# Editing a nanobody against a Weissella DUF1934 protein

The target was a DUF1934 domain-containing protein from Weissella.

Target sequence: MESRLIKVQLKTTIQQADDIETFTFNETGTLIQKNGHLYLRFNESVPVETPVLIKLEPKNNIMHLNRQGQSQLKLVLNPKHFTKVHYQTPLGLLPLEVKTNNLEFSLASDVSTGEIKTRYQLYQNQQLVGNYTFHLIYQTR

Starting nanobody: QVQLQESGGGLVQAGGSLRLSCAASGNVSGIILMGWYRQAPGKEREFVAAISRGGRTAYADSVKGRFTISRDNAKNTVYLQMNSLKPEDTAVYYCASNFEEYWGQGTQVTVSS

Backbone model:
Amino acid sequence: MESRLIKVQLKTTIQQADDIETFTFNETGTLIQKNGHLYLRFNESVPVETPVLIKLEPKNNIMHLNRQGQSQLKLVLNPKHFTKVHYQTPLGLLPLEVKTNNLEFSLASDVSTGEIKTRYQLYQNQQLVGNYTFHLIYQTR
Amino acid sequence: QVQLQESGGGLVQAGGSLRLSCAASGNVSGIILMGWYRQAPGKEREFVAAISRGGRTAYADSVKGRFTISRDNAKNTVYLQMNSLKPEDTAVYYCASNFEEYWGQGTQVTVSS
Repeated sequence: MESRLIKVQLKTTIQQADDIETFTFNETGTLIQKNGHLYLRFNESVPVETPVLIKLEPKNNIMHLNRQGQSQLKLVLNPKHFTKVHYQTPLGLLPLEVKTNNLEFSLASDVSTGEIKTRYQLYQNQQLVGNYTFHLIYQTR
Repeated sequence: QVQLQESGGGLVQAGGSLRLSCAASGNVSGIILMGWYRQAPGKEREFVAAISRGGRTAYADSVKGRFTISRDNAKNTVYLQMNSLKPEDTAVYYCASNFEEYWGQGTQVTVSS
């Protein structure tokens, strides 16, 4: 009842200077809706299986992205201001800052399908780490 | 884009040494962390060593004292010096950068008894 199976199509583009790299994932996962928030869980299956948790706060226009690989990256995407996030690594916590350039949700009224589009930048000590474009489409099975 | 190329693997007798290299190309100014991981057949990929932009290092317990990670900023290359090798170090060794977004193709290390 709370958990529904979904198909997830994710395209992530990383742009650094003149170079663009695109990663595409087609995965299965789960969707939970609770108190107006959405929780999507799936794995990036290649090259290494990496659990991903996404929390959407549609009314607040905020997205939380948690990649739990060999290290943990937890981002808070909020277009209103820079957010401070931590990159948990074997070296310890490395502080990062996120600038969210845009964040758009297109959700069906019953949330059975949805589309997330966001562009953001990561910084360490005001030095650009990368420019990211994130496009996720999900649908219940 | 960041491209990672490993080299330096091979066959070595137990007790021997190898030095692995991971050359990074593309927009290397965005790299804040590079690391080495390894995967033996039938096992999950595991952390070996990492080095930050500032030169801080970390090692898996199984390799502390035997492996040393280092960095040559002029060549955009990270090295893994592996001494006192054991048969259990046999694996494909992979280089990865920031958040495990970029991975090299891997280099085989085989340690014979």

Every structure and every effect on binding described here came from computation, not from experiment.

## F99L + E100D

The F99L + E100D variant was predicted to be a far worse binder than the starting design. In the binder's CDR3, Phe99 had nestled among target Leu73, Tyr87, Leu96, Leu122 and Val129, while Glu100 had hydrogen-bonded to target Ser71. With both side chains smaller, the binder could not be placed reliably. Leucine may have underfilled the hydrophobic site, but neither edit was isolated.

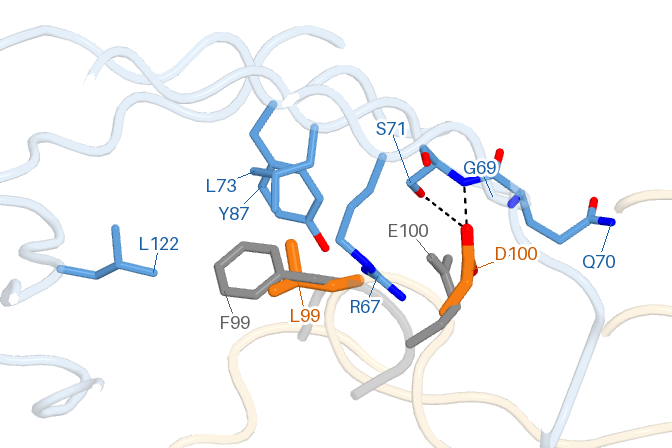
F99L + E100D near target Ser71, Leu73 and Tyr87, with old side chains gray, new ones orange and target residues blue. The close-ups each come from a single predicted structure, whose polar contacts are dashed; the description keeps to bonds found in a majority of the models.

## E100M

After E100M, the modelled binder held the target far more loosely than the starting design did, with no dependable binding position. Methionine has roughly glutamate's reach but lacks its carboxylate, suggesting that polar bonding to target Ser71 mattered.

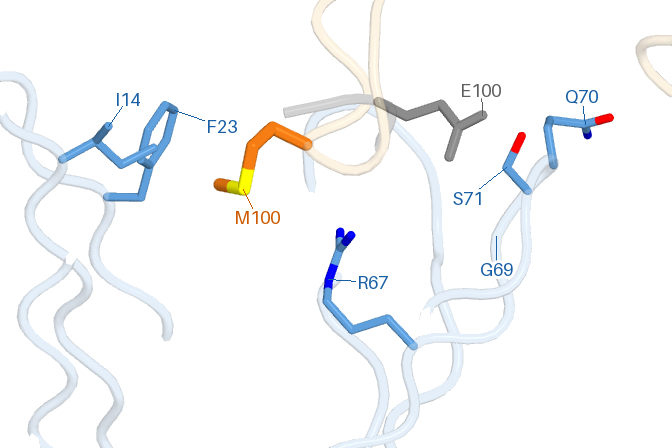
E100M beside target Gly69, Gln70 and Ser71.

## G26H + R56L + F99Y

According to the model, G26H + R56L + F99Y likely diminished binding greatly. Binder Gly26 had grazed target Asp19, and binder Arg56 had hydrogen-bonded to the backbone of target Leu91. The variant gave no trustworthy complex. Adding a hydroxyl to the hydrophobic surroundings of binder Phe99 was a plausible but unproven cause.

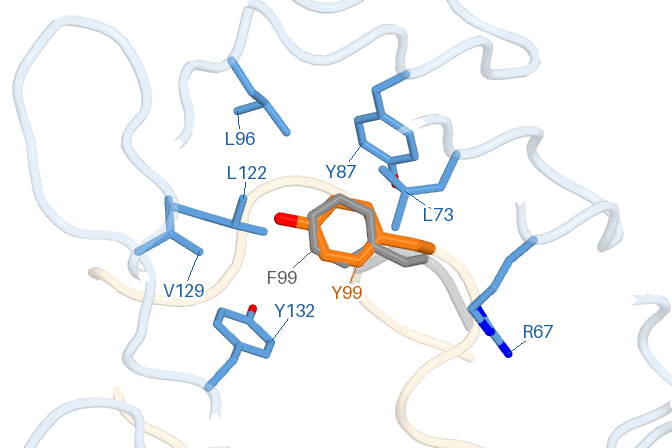
F99Y among target Leu73, Tyr87, Leu96, Leu122 and Val129.

## N27H

Introducing N27H left predicted binding about steady. In CDR1, Asn27 had rested against target Gln16. Histidine kept that contact, reached target Ala17, and hydrogen-bonded to target Asp19 and the Gln16 backbone. The extra contacts brought no clear benefit, perhaps because they merely replaced bonds to water. The starting sequence remained the working design.

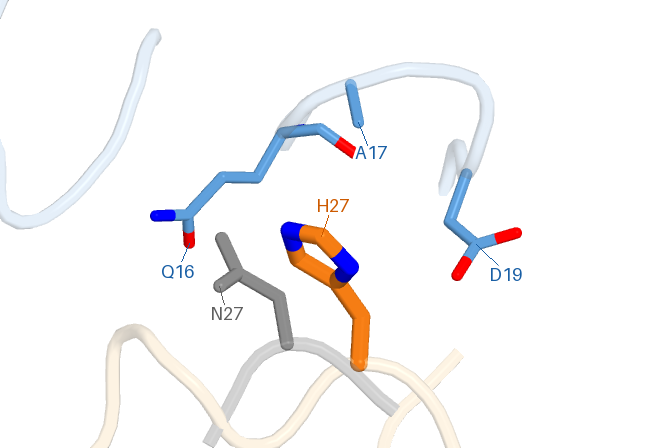
N27H beside target Gln16, Ala17 and Asp19.

## Y102R

With Y102R, predicted binding moved upward. Binder Tyr102 had lain against target Glu21 and Phe23. Arginine instead formed a salt bridge with Glu21 and a hydrogen bond to target Gln16, although binder Arg53 lost its bond to target Gln127. A flexible polar side chain seemed to suit this partly acidic patch better than a ring. Y102R entered the working design.

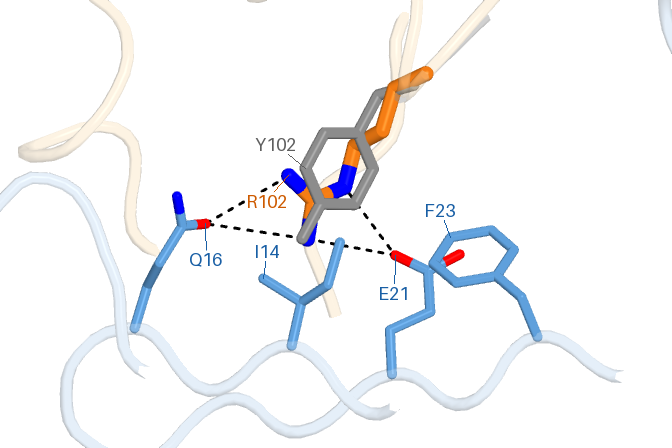
Y102R near target Gln16, Glu21 and Phe23.

## I51Y + R102Q

The I51Y + R102Q variant was expected to bind about as well as the working design. Binder position 51 only brushed target Leu91 with either residue. Binder Gln102 traded the salt bridge for contact with target Phe23, while binder Arg53 regained target Gln127 and binder Glu101 settled against target Tyr132. The salt bridge therefore looked replaceable, at least in this combination. Neither edit was kept.

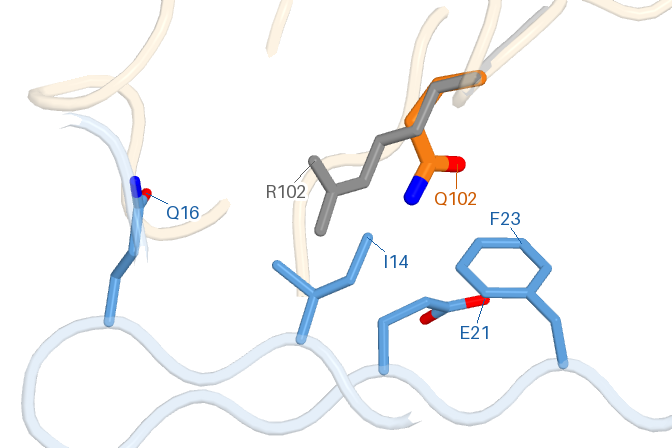
R102Q near target Gln16, Glu21 and Phe23.

## T57L + N98F

Against this target, T57L + N98F gave a far worse predicted binder than the working design. Binder Thr57 had made only glancing contact with target Leu91, as had binder Asn98 with target Tyr87 and Val129. No reliable arrangement emerged for the variant. A bulky ring next to binder Phe99 might have disturbed CDR3, but the contacts did not establish a cause.

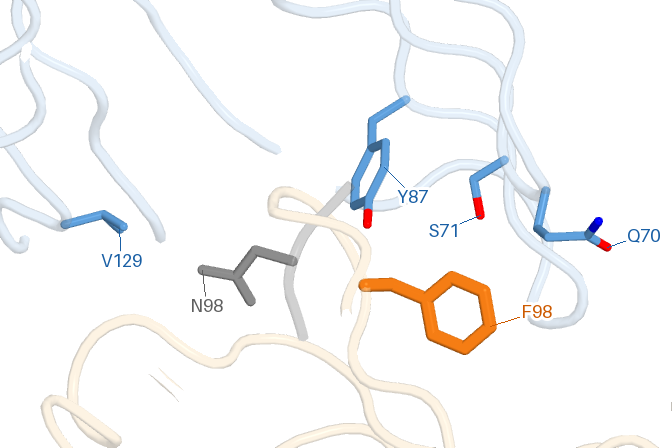
N98F near target Gln70, Ser71, Tyr87 and Val129.

## G55D + E101T

After G55D + E101T, the binder was computed to hold on more tightly than the working design. Binder position 55 had no lasting target contact before or after. Binder Glu101 had touched target Ile14 and hydrogen-bonded to target Tyr132, whereas threonine only skimmed target Phe23 and Arg67. Contacts were lost elsewhere too, so the interface did not explain the gain. Both edits were carried forward.

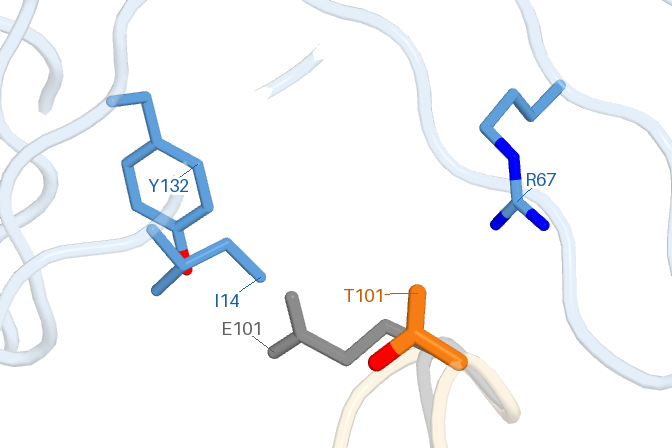
E101T near target Ile14, Arg67 and Tyr132.

## L33Y + A50T + R53N

The model indicated that L33Y + A50T + R53N likely weakened binding sharply. Binder Leu33 had fitted against target Tyr87, Thr89, Leu91 and Leu94. Of these, tyrosine kept only Tyr87, hydrogen-bonding to it and to target Ser71. Binder Thr50 met target Leu91 and binder Asn53 bonded to target Gln124, but binder Ile32 left Tyr87. The new polar bonds may not have repaid the lost hydrophobic packing.

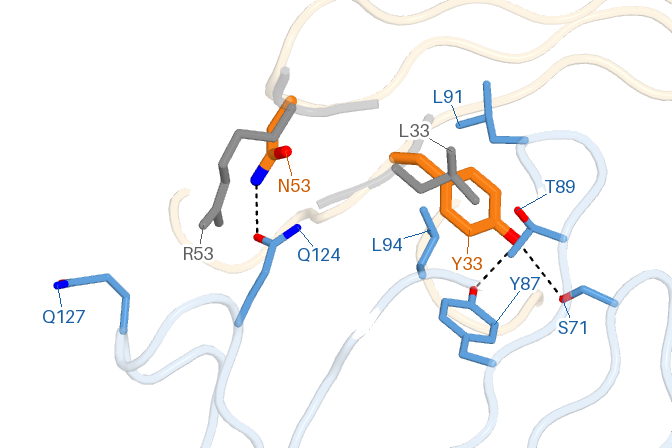
L33Y + R53N near target Tyr87, Leu91, Gln124 and Gln127.

## S29Y

Introducing S29Y gave looser predicted binding than the working design had. Binder Ser29 had sat at the fringe of target Gln16, while tyrosine grazed target Leu128 instead. The large ring apparently found no snug site, though such faint contacts explained little.

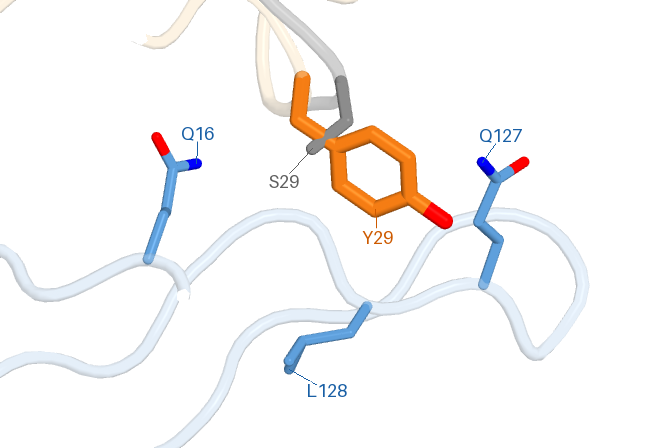
S29Y near target Gln16, Gln127 and Leu128.

## E100K

With E100K, predicted binding moved steeply downward. Binder Glu100 had leaned on target Gln70 and hydrogen-bonded to both the backbone and side chain of target Ser71. Lysine reversed the charge, and the binder's placement became uncertain. Its ammonium group cannot accept hydrogen bonds, which pointed to the same need as E100M did.

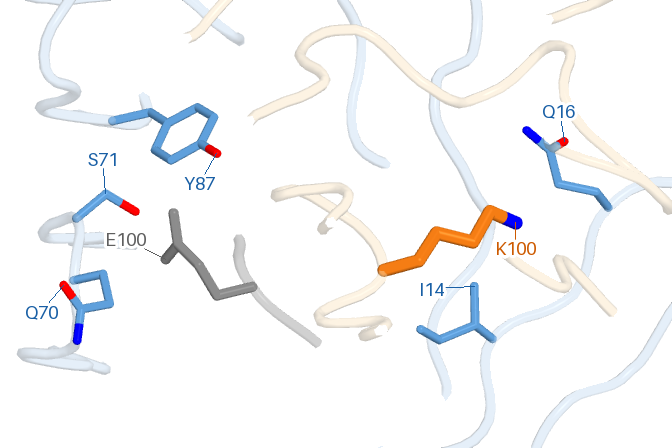
E100K laid onto the earlier design's pose, near target Gln70 and Ser71.

## S29F + E100D + R102Y

S29F + E100D + R102Y was expected to leave the binder less able to bind than the working design. Binder Phe29, like serine, scarcely reached target Gln16. Binder Asp100 preserved hydrogen bonding to target Ser71, so a shorter carboxylate could still engage that loop. Binder Tyr102 touched target Phe23 but gave up the salt bridge to target Glu21. Any of these edits could have contributed to the loss.

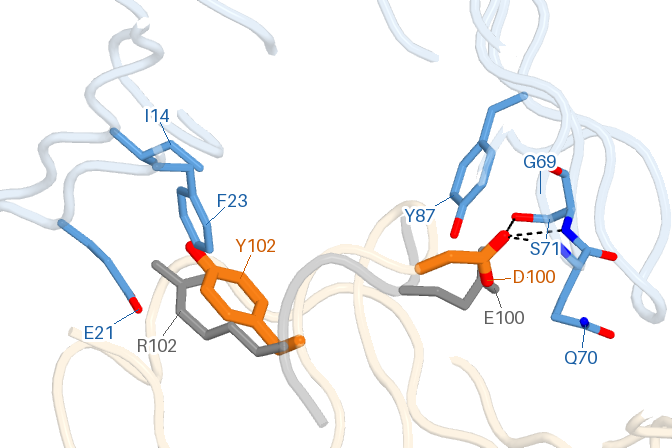
E100D + R102Y near target Glu21, Phe23, Gln70 and Ser71.

## N27H + S52M

The N27H + S52M variant was modelled as a far poorer binder than the working design. Binder His27 lay against target Ala17 and Asp19, dropping asparagine's contact with target Gln16. Binder Ser52 had hardly met target Leu91, whereas methionine pressed against it and target Leu94. Meanwhile, binder Ile32 and Leu33 lost target Leu96 and Leu94, respectively. Since N27H alone had been neutral in an earlier background, crowding by methionine seemed the likelier cause.

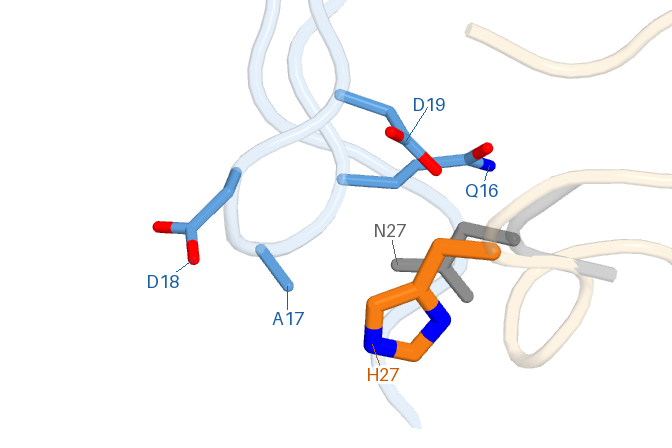
N27H beside target Gln16, Ala17, Asp18 and Asp19.

## M34I + G54D + R56L

After M34I + G54D + R56L, the predicted grip was tighter than the working design's. Binder positions 34 and 54 made no persistent target contact in either form. Binder Leu56 replaced arginine's hydrogen bond to the target Leu91 backbone with nonpolar packing on that residue. Binder Ala50 also met Leu91, although binder Leu33 lost target Leu94. Better hydrophobic cover of Leu91 may have helped, but no edit could be credited alone. All three were carried forward.

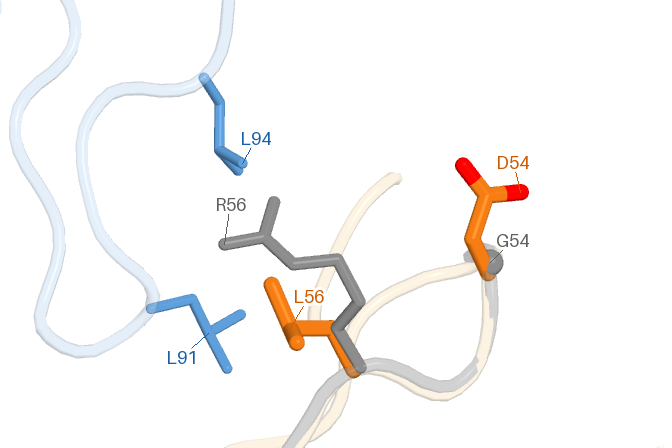
R56L + G54D with target Leu91 and Leu94.

## E100K on the updated working design

By the model's account, E100K likely diminished binding greatly here too. Binder Glu100 had hydrogen-bonded to the backbones of target Gln70 and Ser71 and to the serine side chain. Lysine again yielded no convincing complex, reinforcing the inference that this loop favored a hydrogen-bond acceptor.

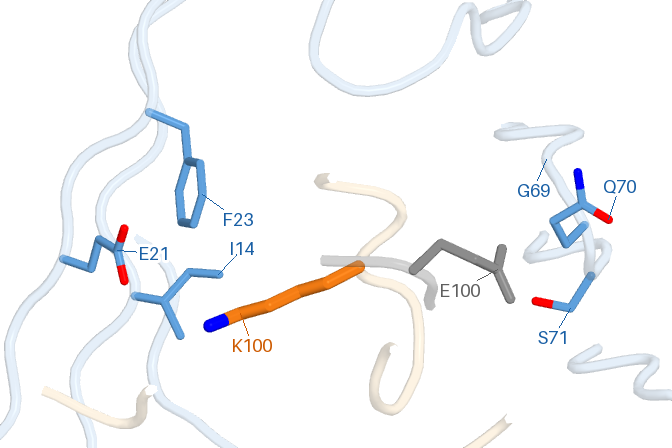
E100K laid onto the earlier design's pose, near target Gly69, Gln70 and Ser71.

## L56R + T101D + R102Y

Introducing L56R + T101D + R102Y gave far looser predicted binding than the working design had. Binder Arg56 kept only a light touch on target Leu91. Binder Asp101 exchanged threonine's contact with target Phe23 for a salt bridge to target Arg67, while binder Tyr102 lay on target Ile14 and Glu21 without arginine's salt bridge. Binder Asn98 and Phe99 also lost target Tyr87 and Val129, respectively. The new charge pair apparently could not offset these losses.

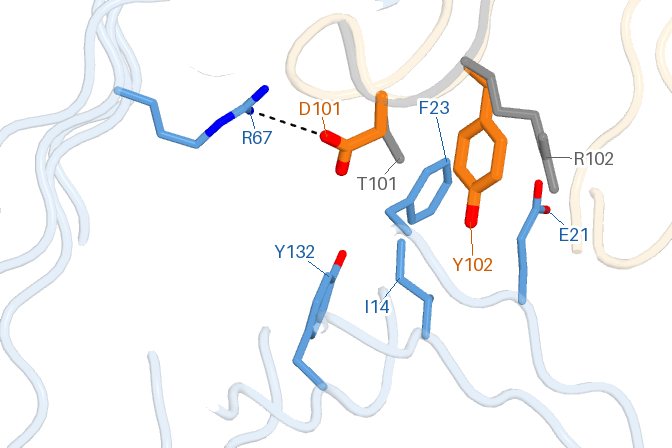
T101D + R102Y near target Ile14, Glu21, Phe23 and Arg67.

## M34I + G54D + G55D + R56L + E101T + Y102R

The best design overall carried these edits and was predicted to bind far better than the starting nanobody, with a confidently modelled interface.

Final sequence: QVQLQESGGGLVQAGGSLRLSCAASGNVSGIILIGWYRQAPGKEREFVAAISRDDLTAYADSVKGRFTISRDNAKNTVYLQMNSLKPEDTAVYYCASNFETRWGQGTQVTVSS

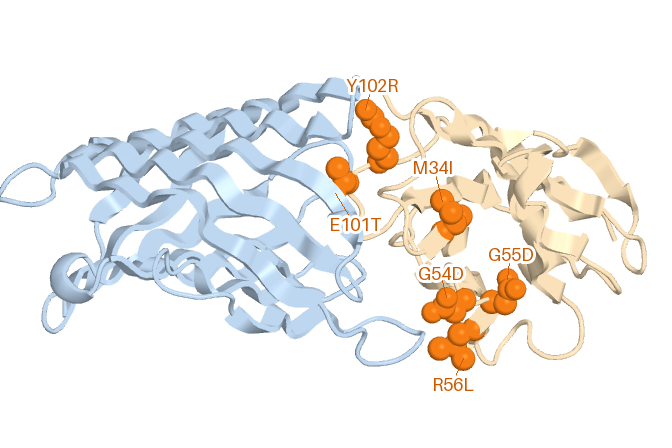
The final complex, with the target pale blue, the binder pale orange and side chains that differ from the start as orange spheres.

## What this target wants from a binder

The predictions favored a CDR3 built around Phe99, set in the hydrophobic site by target Leu73, Tyr87 and Leu96, and Glu100, whose carboxylate engaged the target's Gln70–Ser71 loop. At binder position 102 they preferred arginine, facing target Glu21, to tyrosine, and glutamine was comparable in one combination.

Around target Tyr87 and Leu91, they favored aliphatic binder residues: Ile32, Leu33, Ala50 and Leu56. Leu56, like binder Ile34, Asp54, Asp55 and Thr101, was supported only as part of a combination.

The predictions argued most directly against methionine or lysine at binder position 100 and tyrosine at 29. Combinations that replaced Phe99 or added bulk at 33, 52 or 98 also fared badly. Extra hydrogen bonds or salt bridges were no guarantee of better predicted binding, especially when existing hydrophobic packing was lost.